# Edits to a minibinder against a SpoIIAA-like protein

Target, a SpoIIAA-like protein from Thermoflexibacteraceae: MSFTFFDMNNLQVTSNSERIELKNEGGYVYLMIEADKENNWLYYKWRGFLLMEELKKGYNKILEVLESQKLQRALADHANIVGPWNEANEWLVNEWTPRANKLGLKYLAINTAGDLFSNISLELFLINNKNSYYTTQVFDTLEEAKSWLRKVS

Starting binder: MDKKLVDKLLKLGDRAEEAYKKGELKTPRDWKPYYPEGNKLYKEASPKEKPVIYKLGRLLIEATDDPEKFKEFKKVVKEYAQ

Predicted complex (target, then binder):
Amino acid sequence: MSFTFFDMNNLQVTSNSERIELKNEGGYVYLMIEADKENNWLYYKWRGFLLMEELKKGYNKILEVLESQKLQRALADHANIVGPWNEANEWLVNEWTPRANKLGLKYLAINTAGDLFSNISLELFLINNKNSYYTTQVFDTLEEAKSWLRKVS
Amino acid sequence: MDKKLVDKLLKLGDRAEEAYKKGELKTPRDWKPYYPEGNKLYKEASPKEKPVIYKLGRLLIEATDDPEKFKEFKKVVKEYAQ
């Protein structure tokens, strides 16, 4: 089923049945979300230097898609993140993770960034994210992350 | 640690601290010019050097909220240089 989602606060958001792109005011795509119908997981890819507002908007959209597509597995692609994002970690631990738990997320595979500061942010998130009901595993390549997600199914 | 790397790290720390004292590093966006240099140093570092540079990167991230981290950054660089 294809859905067109209209976001009154960001007219640059578009969607078909499996794909959403979030853009900043300059038209730069900072998050792409795609339901992978073949593998039955949610793929999302972050890009660039991410502002707090973009992180919150993007993670909330990820929850909406997980819920609407009834997906329990996610593949987070951090390969193109630049710089730290750890200012969002408190919000992720206290707000996002409880909602992800309630929605039934079970497995999150993360493809790491080439960026030192992004990877530090990820490590700090994982250390502090003790109340997750989902299992998180980190990988150096997208193919390793996909292989793991297939196995935990 | 390579003497050239030590010099680069000390200069990076000093530039960041000076910018902080001038009020130029108030938000993570203000730090954007520093991330490419830190990433380059990390990528070029030996396996032995990478953990130290990782620790230094964490100290710089923390410095926005705790300026004593600039002092700790320089201390770590100097200790590793010995």

All structures and binding outcomes here are computed, and none has been tested by experiment.

## p.Asn39Gln

The edit p.Asn39Gln is predicted to weaken binding greatly. In the parent, Asn39 of helix 2 hydrogen-bonds to target Asp115 and the backbone of Leu116, and rests against Phe117. The mutant cannot be placed reliably on the target. Glutamine keeps the amide, but its extra methylene probably carries that group past its partners.

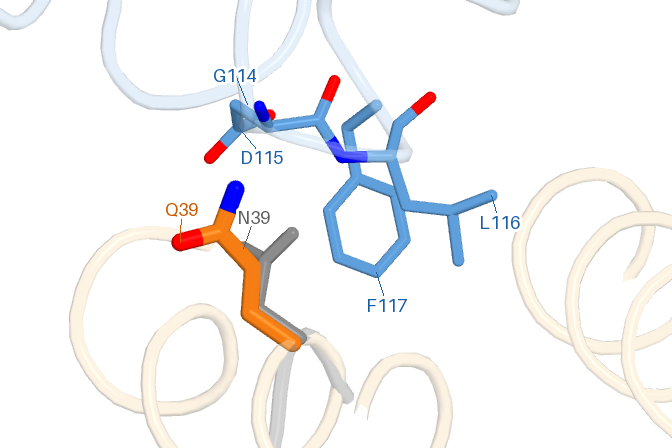
Binder edit p.Asn39Gln overlaid on the parent's pose near Asp115, Leu116 and Phe117, with the old side chain gray, the new one orange and target residues blue. These views use one predicted model apiece and draw its polar contacts as dashes; the text follows the consensus of the predictions, so the two can differ.

## p.Tyr54Asp

With p.Tyr54Asp, computed binding drops sharply. Tyr54, in binder helix 3, lies against target Leu116, Ile120 and Glu123 and hydrogen-bonds to the last. No dependable pose remains. Aspartate likely covers too little of this nonpolar surface and may repel Glu123.

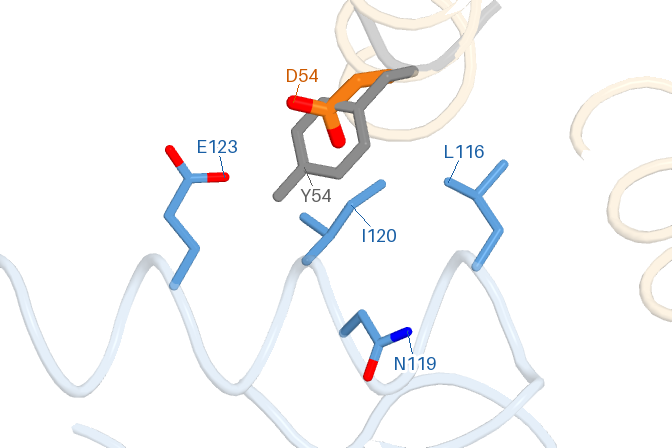
Binder edit p.Tyr54Asp beside target Leu116, Asn119, Ile120 and Glu123.

## p.Lys32Glu and p.Asn39Phe

The mutant combining p.Lys32Glu and p.Asn39Phe is a far poorer predicted binder, with an uncertain pose. The parent's Lys32 leans on target Phe49, as a glutamate's stem could also do. Phenylalanine cannot reproduce the hydrogen bonds of Asn39, making it the likelier cause, although the edits are not separated.

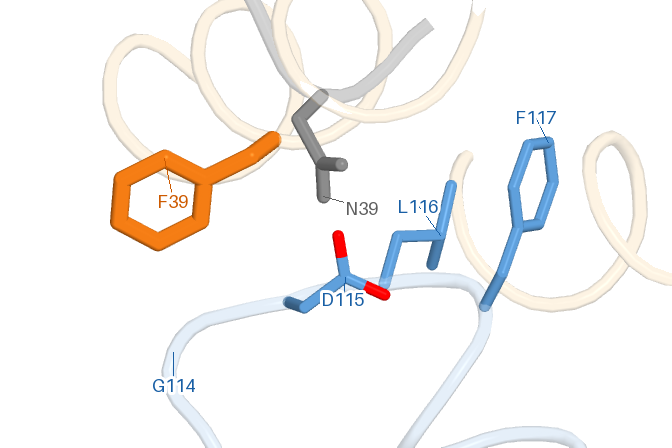
Binder edit p.Asn39Phe beside target Gly114, Asp115, Leu116 and Phe117.

## p.Asn39Tyr and p.Tyr42Ile

Together, p.Asn39Tyr and p.Tyr42Ile are predicted to be strongly deleterious, and the model finds no convincing complex. A bulky ring replaces the small amide beside the target's Asp115 loop, while Tyr42 gives up the ring that lies on target Leu116. Either change could spoil the fit.

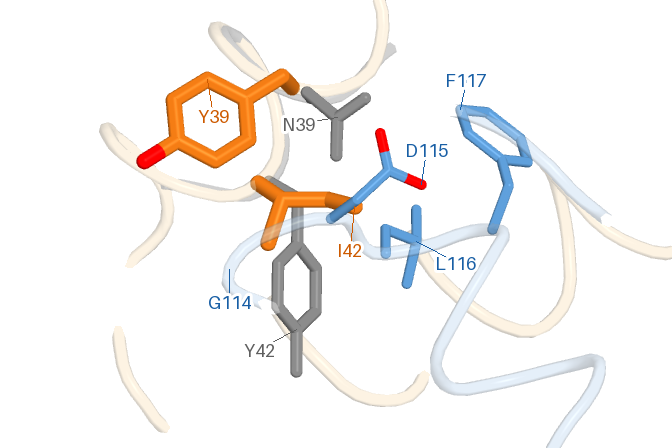
Binder edits p.Asn39Tyr and p.Tyr42Ile overlaid on the parent's pose near target Asp115 and Leu116.

## p.Asp65Lys

The edit p.Asp65Lys is predicted to strengthen binding, and this mutant becomes the parent. Neither side chain at this helix 3 position touches the target consistently. Elsewhere, binder Leu60 gains contact with target Phe117 while Asn39 loses it. The charge reversal may act indirectly, but the contacts do not explain the gain.

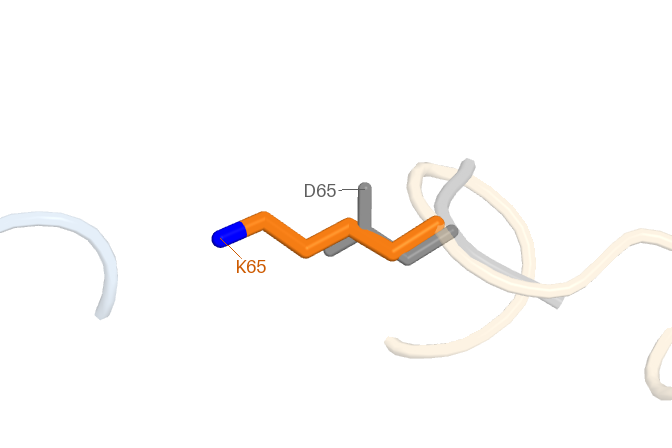
Binder edit p.Asp65Lys, with no target residue near enough to draw.

## p.Gly38Leu and p.Ile61Ser

Carrying p.Gly38Leu and p.Ile61Ser, the mutant scores far below the parent in predicted binding and has no settled pose. Gly38 only grazes target Leu116 and Phe117, where leucine may find too little room. Serine, meanwhile, removes the hydrophobic bulk that Ile61 sets against target Pro84, Phe117 and Ile120.

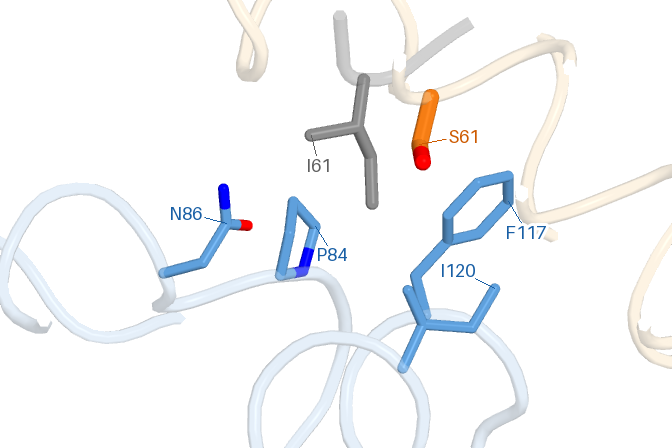
Binder edit p.Ile61Ser beside target Pro84, Asn86, Phe117 and Ile120.

## p.Tyr35Phe and p.Gly57Ala

Computed binding goes down with p.Tyr35Phe and p.Gly57Ala. Phe35 keeps the tyrosine's contacts with target Phe49, Pro84 and Phe117 and adds Gly83. Ala57 presses on target Leu116 and Phe117, which glycine only brushes. Other contacts form too, but binder Leu60 leaves Phe117 and Ile61 leaves Pro84. The added methyl may push helix 3 off its seat, though the lost hydroxyl could also matter.

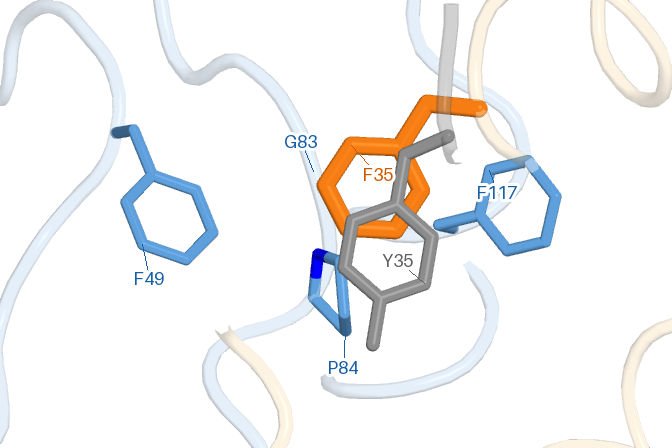
Binder edit p.Tyr35Phe beside target Phe49, Gly83, Pro84 and Phe117.

## p.Arg29Met and p.Val76Leu

The pair p.Arg29Met and p.Val76Leu gives a better predicted binder, and both edits are carried forward. Arg29 of helix 2 touches target Leu51, whereas Met29 reaches Phe49 as well, and binder Pro28 joins it on that ring. An uncharged, flexible chain plausibly suits this hydrophobic patch. Position 76, in helix 4, stays off the target, but an indirect contribution remains possible.

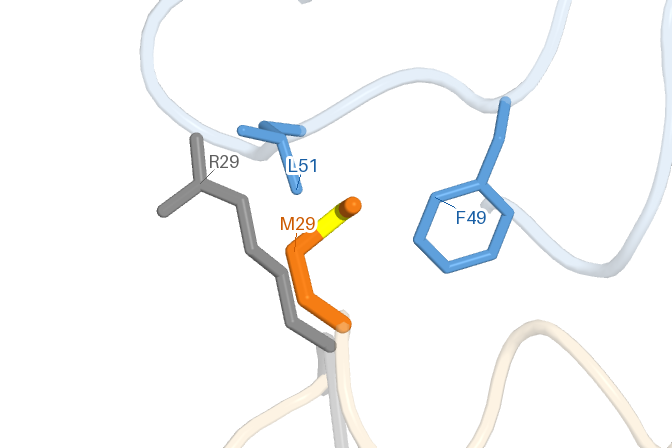
Binder edit p.Arg29Met beside target Phe49 and Leu51.

## p.Gly13Ala and p.Lys32Glu

Computed binding goes up with p.Gly13Ala and p.Lys32Glu, and both enter the parent. Glu32 rests on target Phe49 as lysine does. Binder Pro36 now meets target Val82, and Asn39 gains a hydrogen bond to the backbone of Gly114. Ala13 makes no lasting target contact but may steady helix 1. Neither edit can be credited alone, though the result points to p.Asn39Phe as the trouble in the earlier mutant with Glu32.

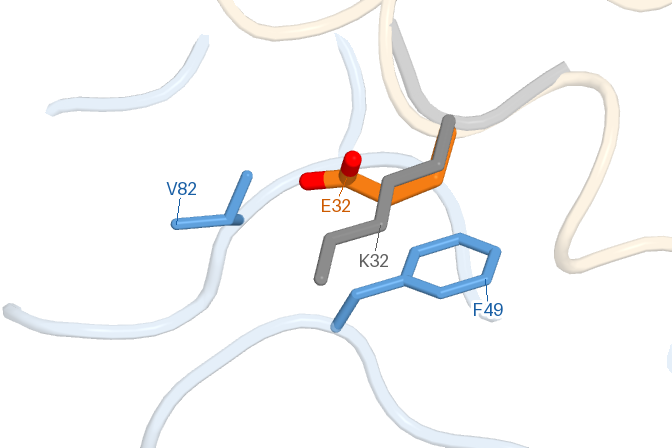
Binder edit p.Lys32Glu beside target Phe49 and Val82.

## p.Glu32Met and p.Lys43Thr

The combination of p.Glu32Met and p.Lys43Thr is predicted to weaken binding. Met32 still touches target Phe49, but Thr43 lacks the lysine's glancing contact with target Gly114. The Pro36 contact with Val82 and the Asn39 bond to Gly114 both disappear, suggesting a small shift of binder helix 2 that either edit could cause.

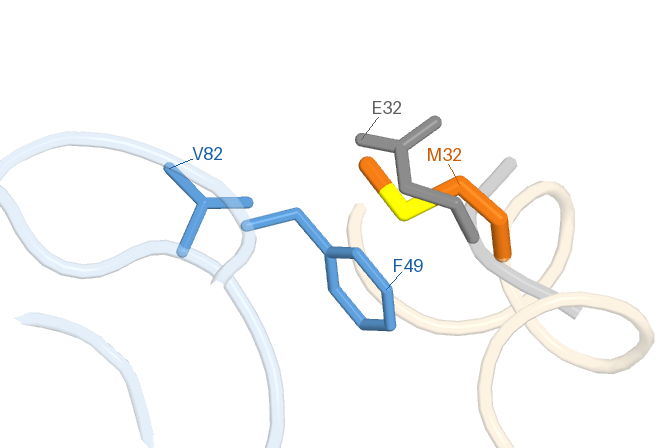
Binder edit p.Glu32Met beside target Phe49 and Val82.

## p.Met29Asn and p.Gly38Asp

With p.Met29Asn and p.Gly38Asp, the mutant is a much poorer predicted binder that cannot be positioned with confidence. Short, polar asparagine is probably a weak substitute for methionine on target Phe49 and Leu51. Aspartate adds bulk and charge where Gly38 just skims target Phe117.

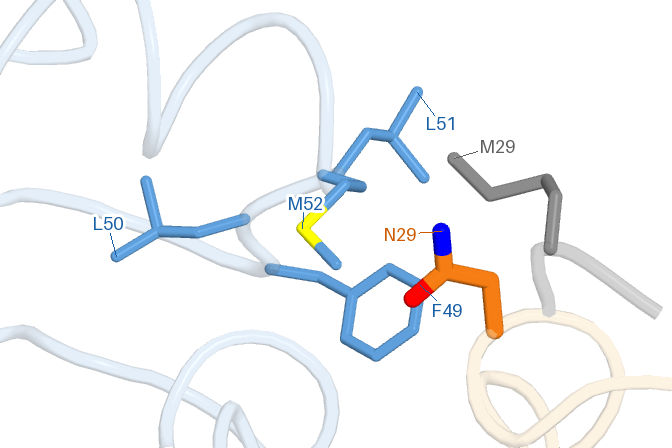
Binder edit p.Met29Asn overlaid on the parent's pose near target Phe49, Leu50, Leu51 and Met52.

## p.Ile61Tyr

On its own, p.Ile61Tyr is predicted to be highly deleterious, leaving no reliable pose. Ile61 nestles among target Pro84, Phe117 and Ile120, a site that seems too confined for a long aromatic side chain with a polar tip.

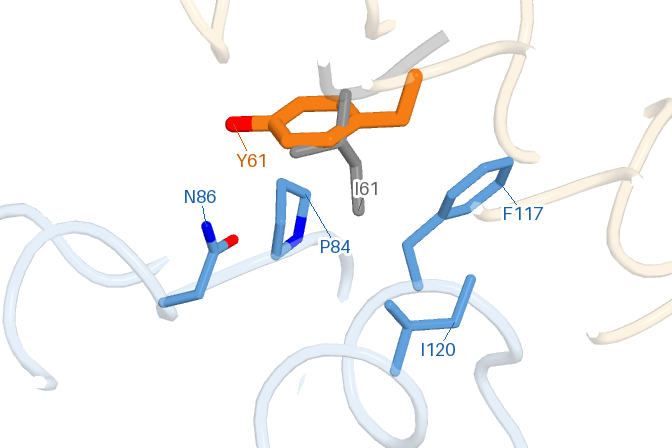
Binder edit p.Ile61Tyr beside target Pro84, Asn86, Phe117 and Ile120.

## p.Met29Leu and p.Gly57Asp

Computed binding falls steeply with p.Met29Leu and p.Gly57Asp, and the pose becomes uncertain. Leucine preserves the nonpolar character facing target Phe49 and Leu51. Aspartate is the stronger suspect, since it would bury a charge where Gly57 lies close to target Leu116, Phe117 and Ile120, but leucine is not tested alone.

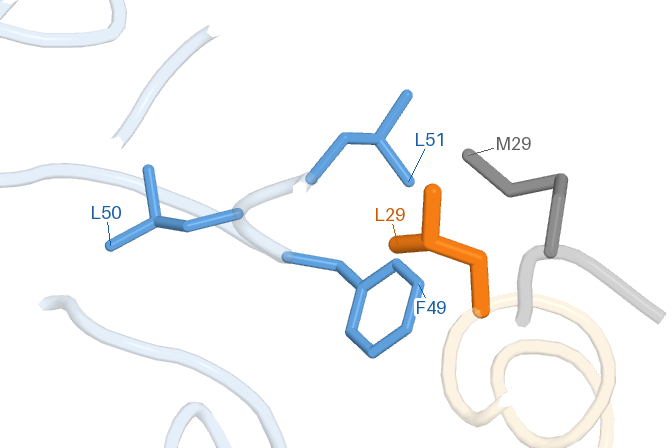
Binder edit p.Met29Leu overlaid on the parent's pose near target Phe49, Leu50 and Leu51.

## p.Met29Lys

The p.Met29Lys mutant scores far below the parent in predicted binding. Lys29 still reaches target Phe49 and Leu51, yet binder Pro28 parts from Phe49 and Asn39 loses its bond to target Gly114. A charge on this hydrophobic patch is probably costly, in keeping with the earlier gain when methionine replaces arginine.

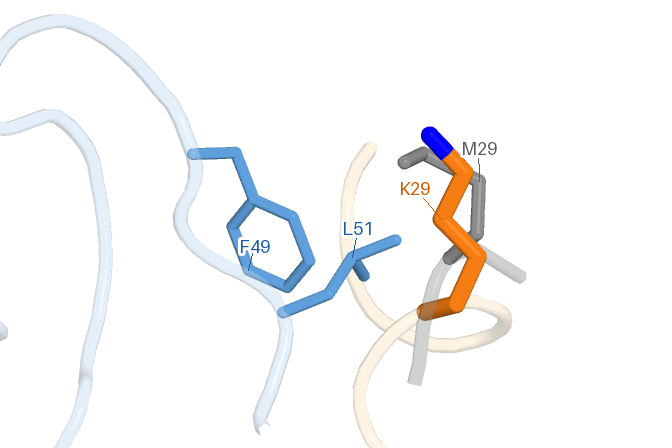
Binder edit p.Met29Lys beside target Phe49 and Leu51.

## p.Tyr54Val and p.Gly57Ser

Introducing p.Tyr54Val and p.Gly57Ser is predicted to weaken binding severely. Val54 keeps the tyrosine's target neighbors and adds Asn119, but cannot hydrogen-bond to Glu123. Ser57 presses on target Leu116 and Ile120. Binder Tyr42 gains a hydrogen bond to Asn119, while Pro28, Glu32 and Tyr35 all leave target Phe49. The binder appears to tilt toward the target helix at the expense of the Phe49 loop.

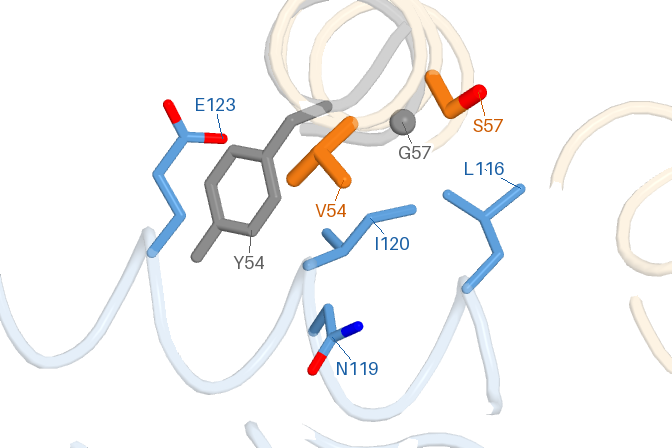
Binder edits p.Tyr54Val and p.Gly57Ser, with the parent overlaid on the new pose near target Leu116, Asn119, Ile120 and Glu123.

## p.Lys43Asp and p.Ile61Asp

The edits p.Lys43Asp and p.Ile61Asp yield a far poorer predicted binder with no trustworthy pose. Lys43 is only in light contact with target Gly114, so the larger cost likely comes from putting a carboxylate in Ile61's nonpolar site among target Pro84, Phe117 and Ile120.

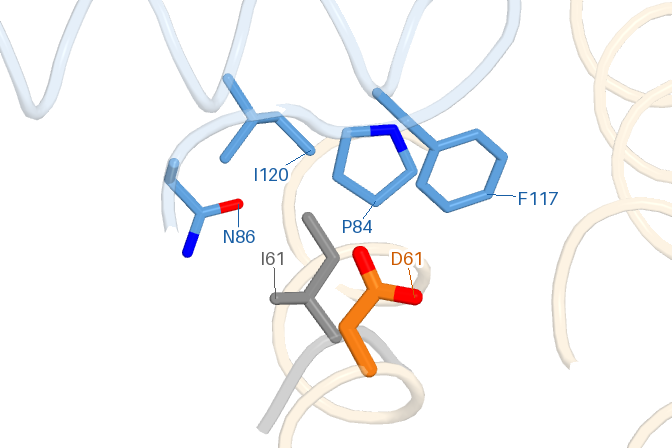
Binder edit p.Ile61Asp overlaid on the parent's pose near target Pro84, Asn86, Phe117 and Ile120.

## p.Asn39Lys and p.Tyr54Ile

With p.Asn39Lys and p.Tyr54Ile, computed binding goes down a long way. Lys39 merely brushes the target loop, losing the backbone hydrogen bonds to Gly114 and Leu116. Ile54 reaches target Asn119 but loses Leu116 and the bond to Glu123. Binder Trp31 and Tyr34 move onto target Phe117, while Pro28 and Glu32 leave Phe49 and Pro36 leaves Val82. The new packing apparently cannot replace the polar anchors.

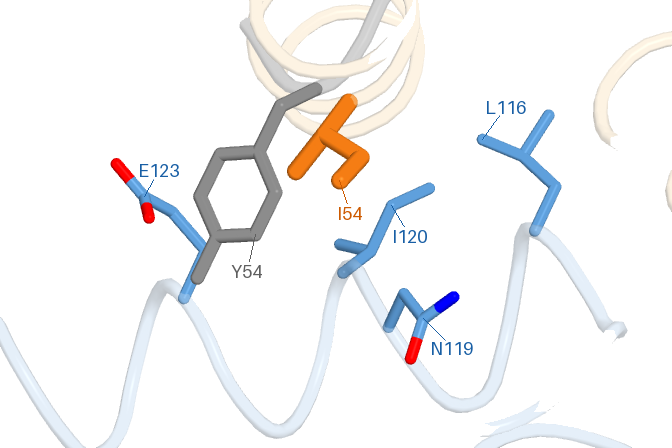
Binder edit p.Tyr54Ile, with the parent overlaid on the new pose near target Leu116, Asn119, Ile120 and Glu123.

## p.Tyr35Glu

The edit p.Tyr35Glu is predicted to be strongly deleterious, and no clear pose emerges. Tyr35 spans target Phe49, Gly83, Pro84 and Phe117. Glutamate removes that broad ring and probably strands a charge among largely nonpolar neighbors.

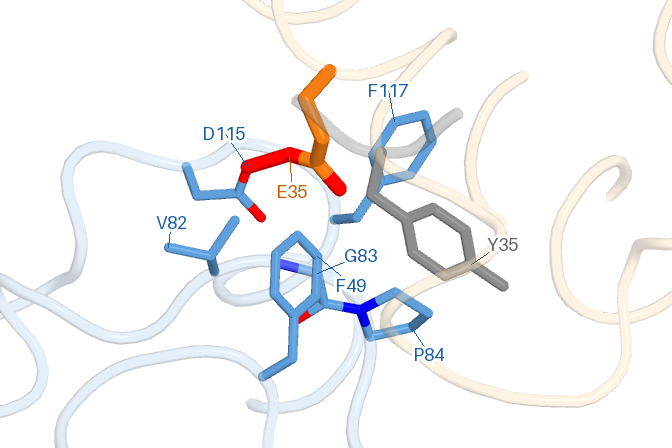
Binder edit p.Tyr35Glu beside target Phe49, Gly83, Pro84 and Phe117.

## The final design

The best design carries p.Gly13Ala, p.Arg29Met, p.Lys32Glu, p.Asp65Lys and p.Val76Leu. It is a far better predicted binder than the starting design, and its interface is modelled with confidence.

Final binder: MDKKLVDKLLKLADRAEEAYKKGELKTPMDWEPYYPEGNKLYKEASPKEKPVIYKLGRLLIEATKDPEKFKEFKKLVKEYAQ

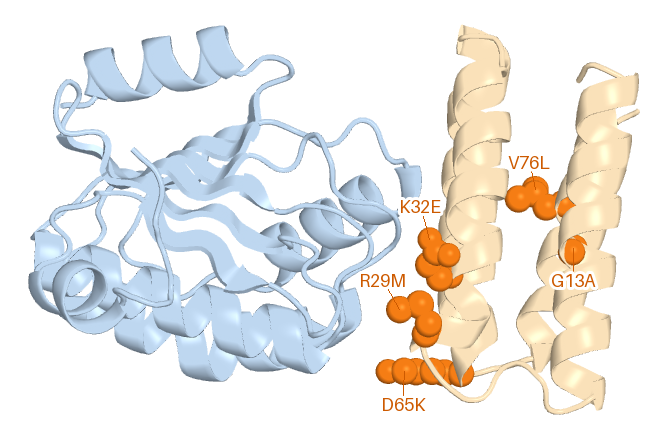
The final complex, with the target pale blue, the binder pale orange and side chains that differ from the start as orange spheres.

## What this target wants from a binder

The predictions favor hydrophobic packing from binder helices 2 and 3, held in register by hydrogen bonds. Methionine at 29, supported by Pro28 and Glu32, covers the target's Phe49 and Leu51 patch. Tyr35 bridges Phe49, Pro84 and Phe117, and a compact aliphatic Ile61 fits among Pro84, Phe117 and Ile120. Binder Pro36, Tyr42, Arg58 and Leu60 complete the packing.

The favored polar anchors are Asn39, short enough to bond to the backbone of target Gly114 and Leu116, and Tyr54, which both covers Leu116 and Ile120 and bonds to Glu123. Glycines at binder positions 38 and 57 seem to leave room for target Leu116 and Phe117, although their replacements are only tested alongside other edits.

The predictions argue against charge at binder positions 29, 35, 54 and 61, larger side chains at 39, and tyrosine at 61. They also disfavor gaining contacts along the target's Leu116 helix at the cost of those on Phe49.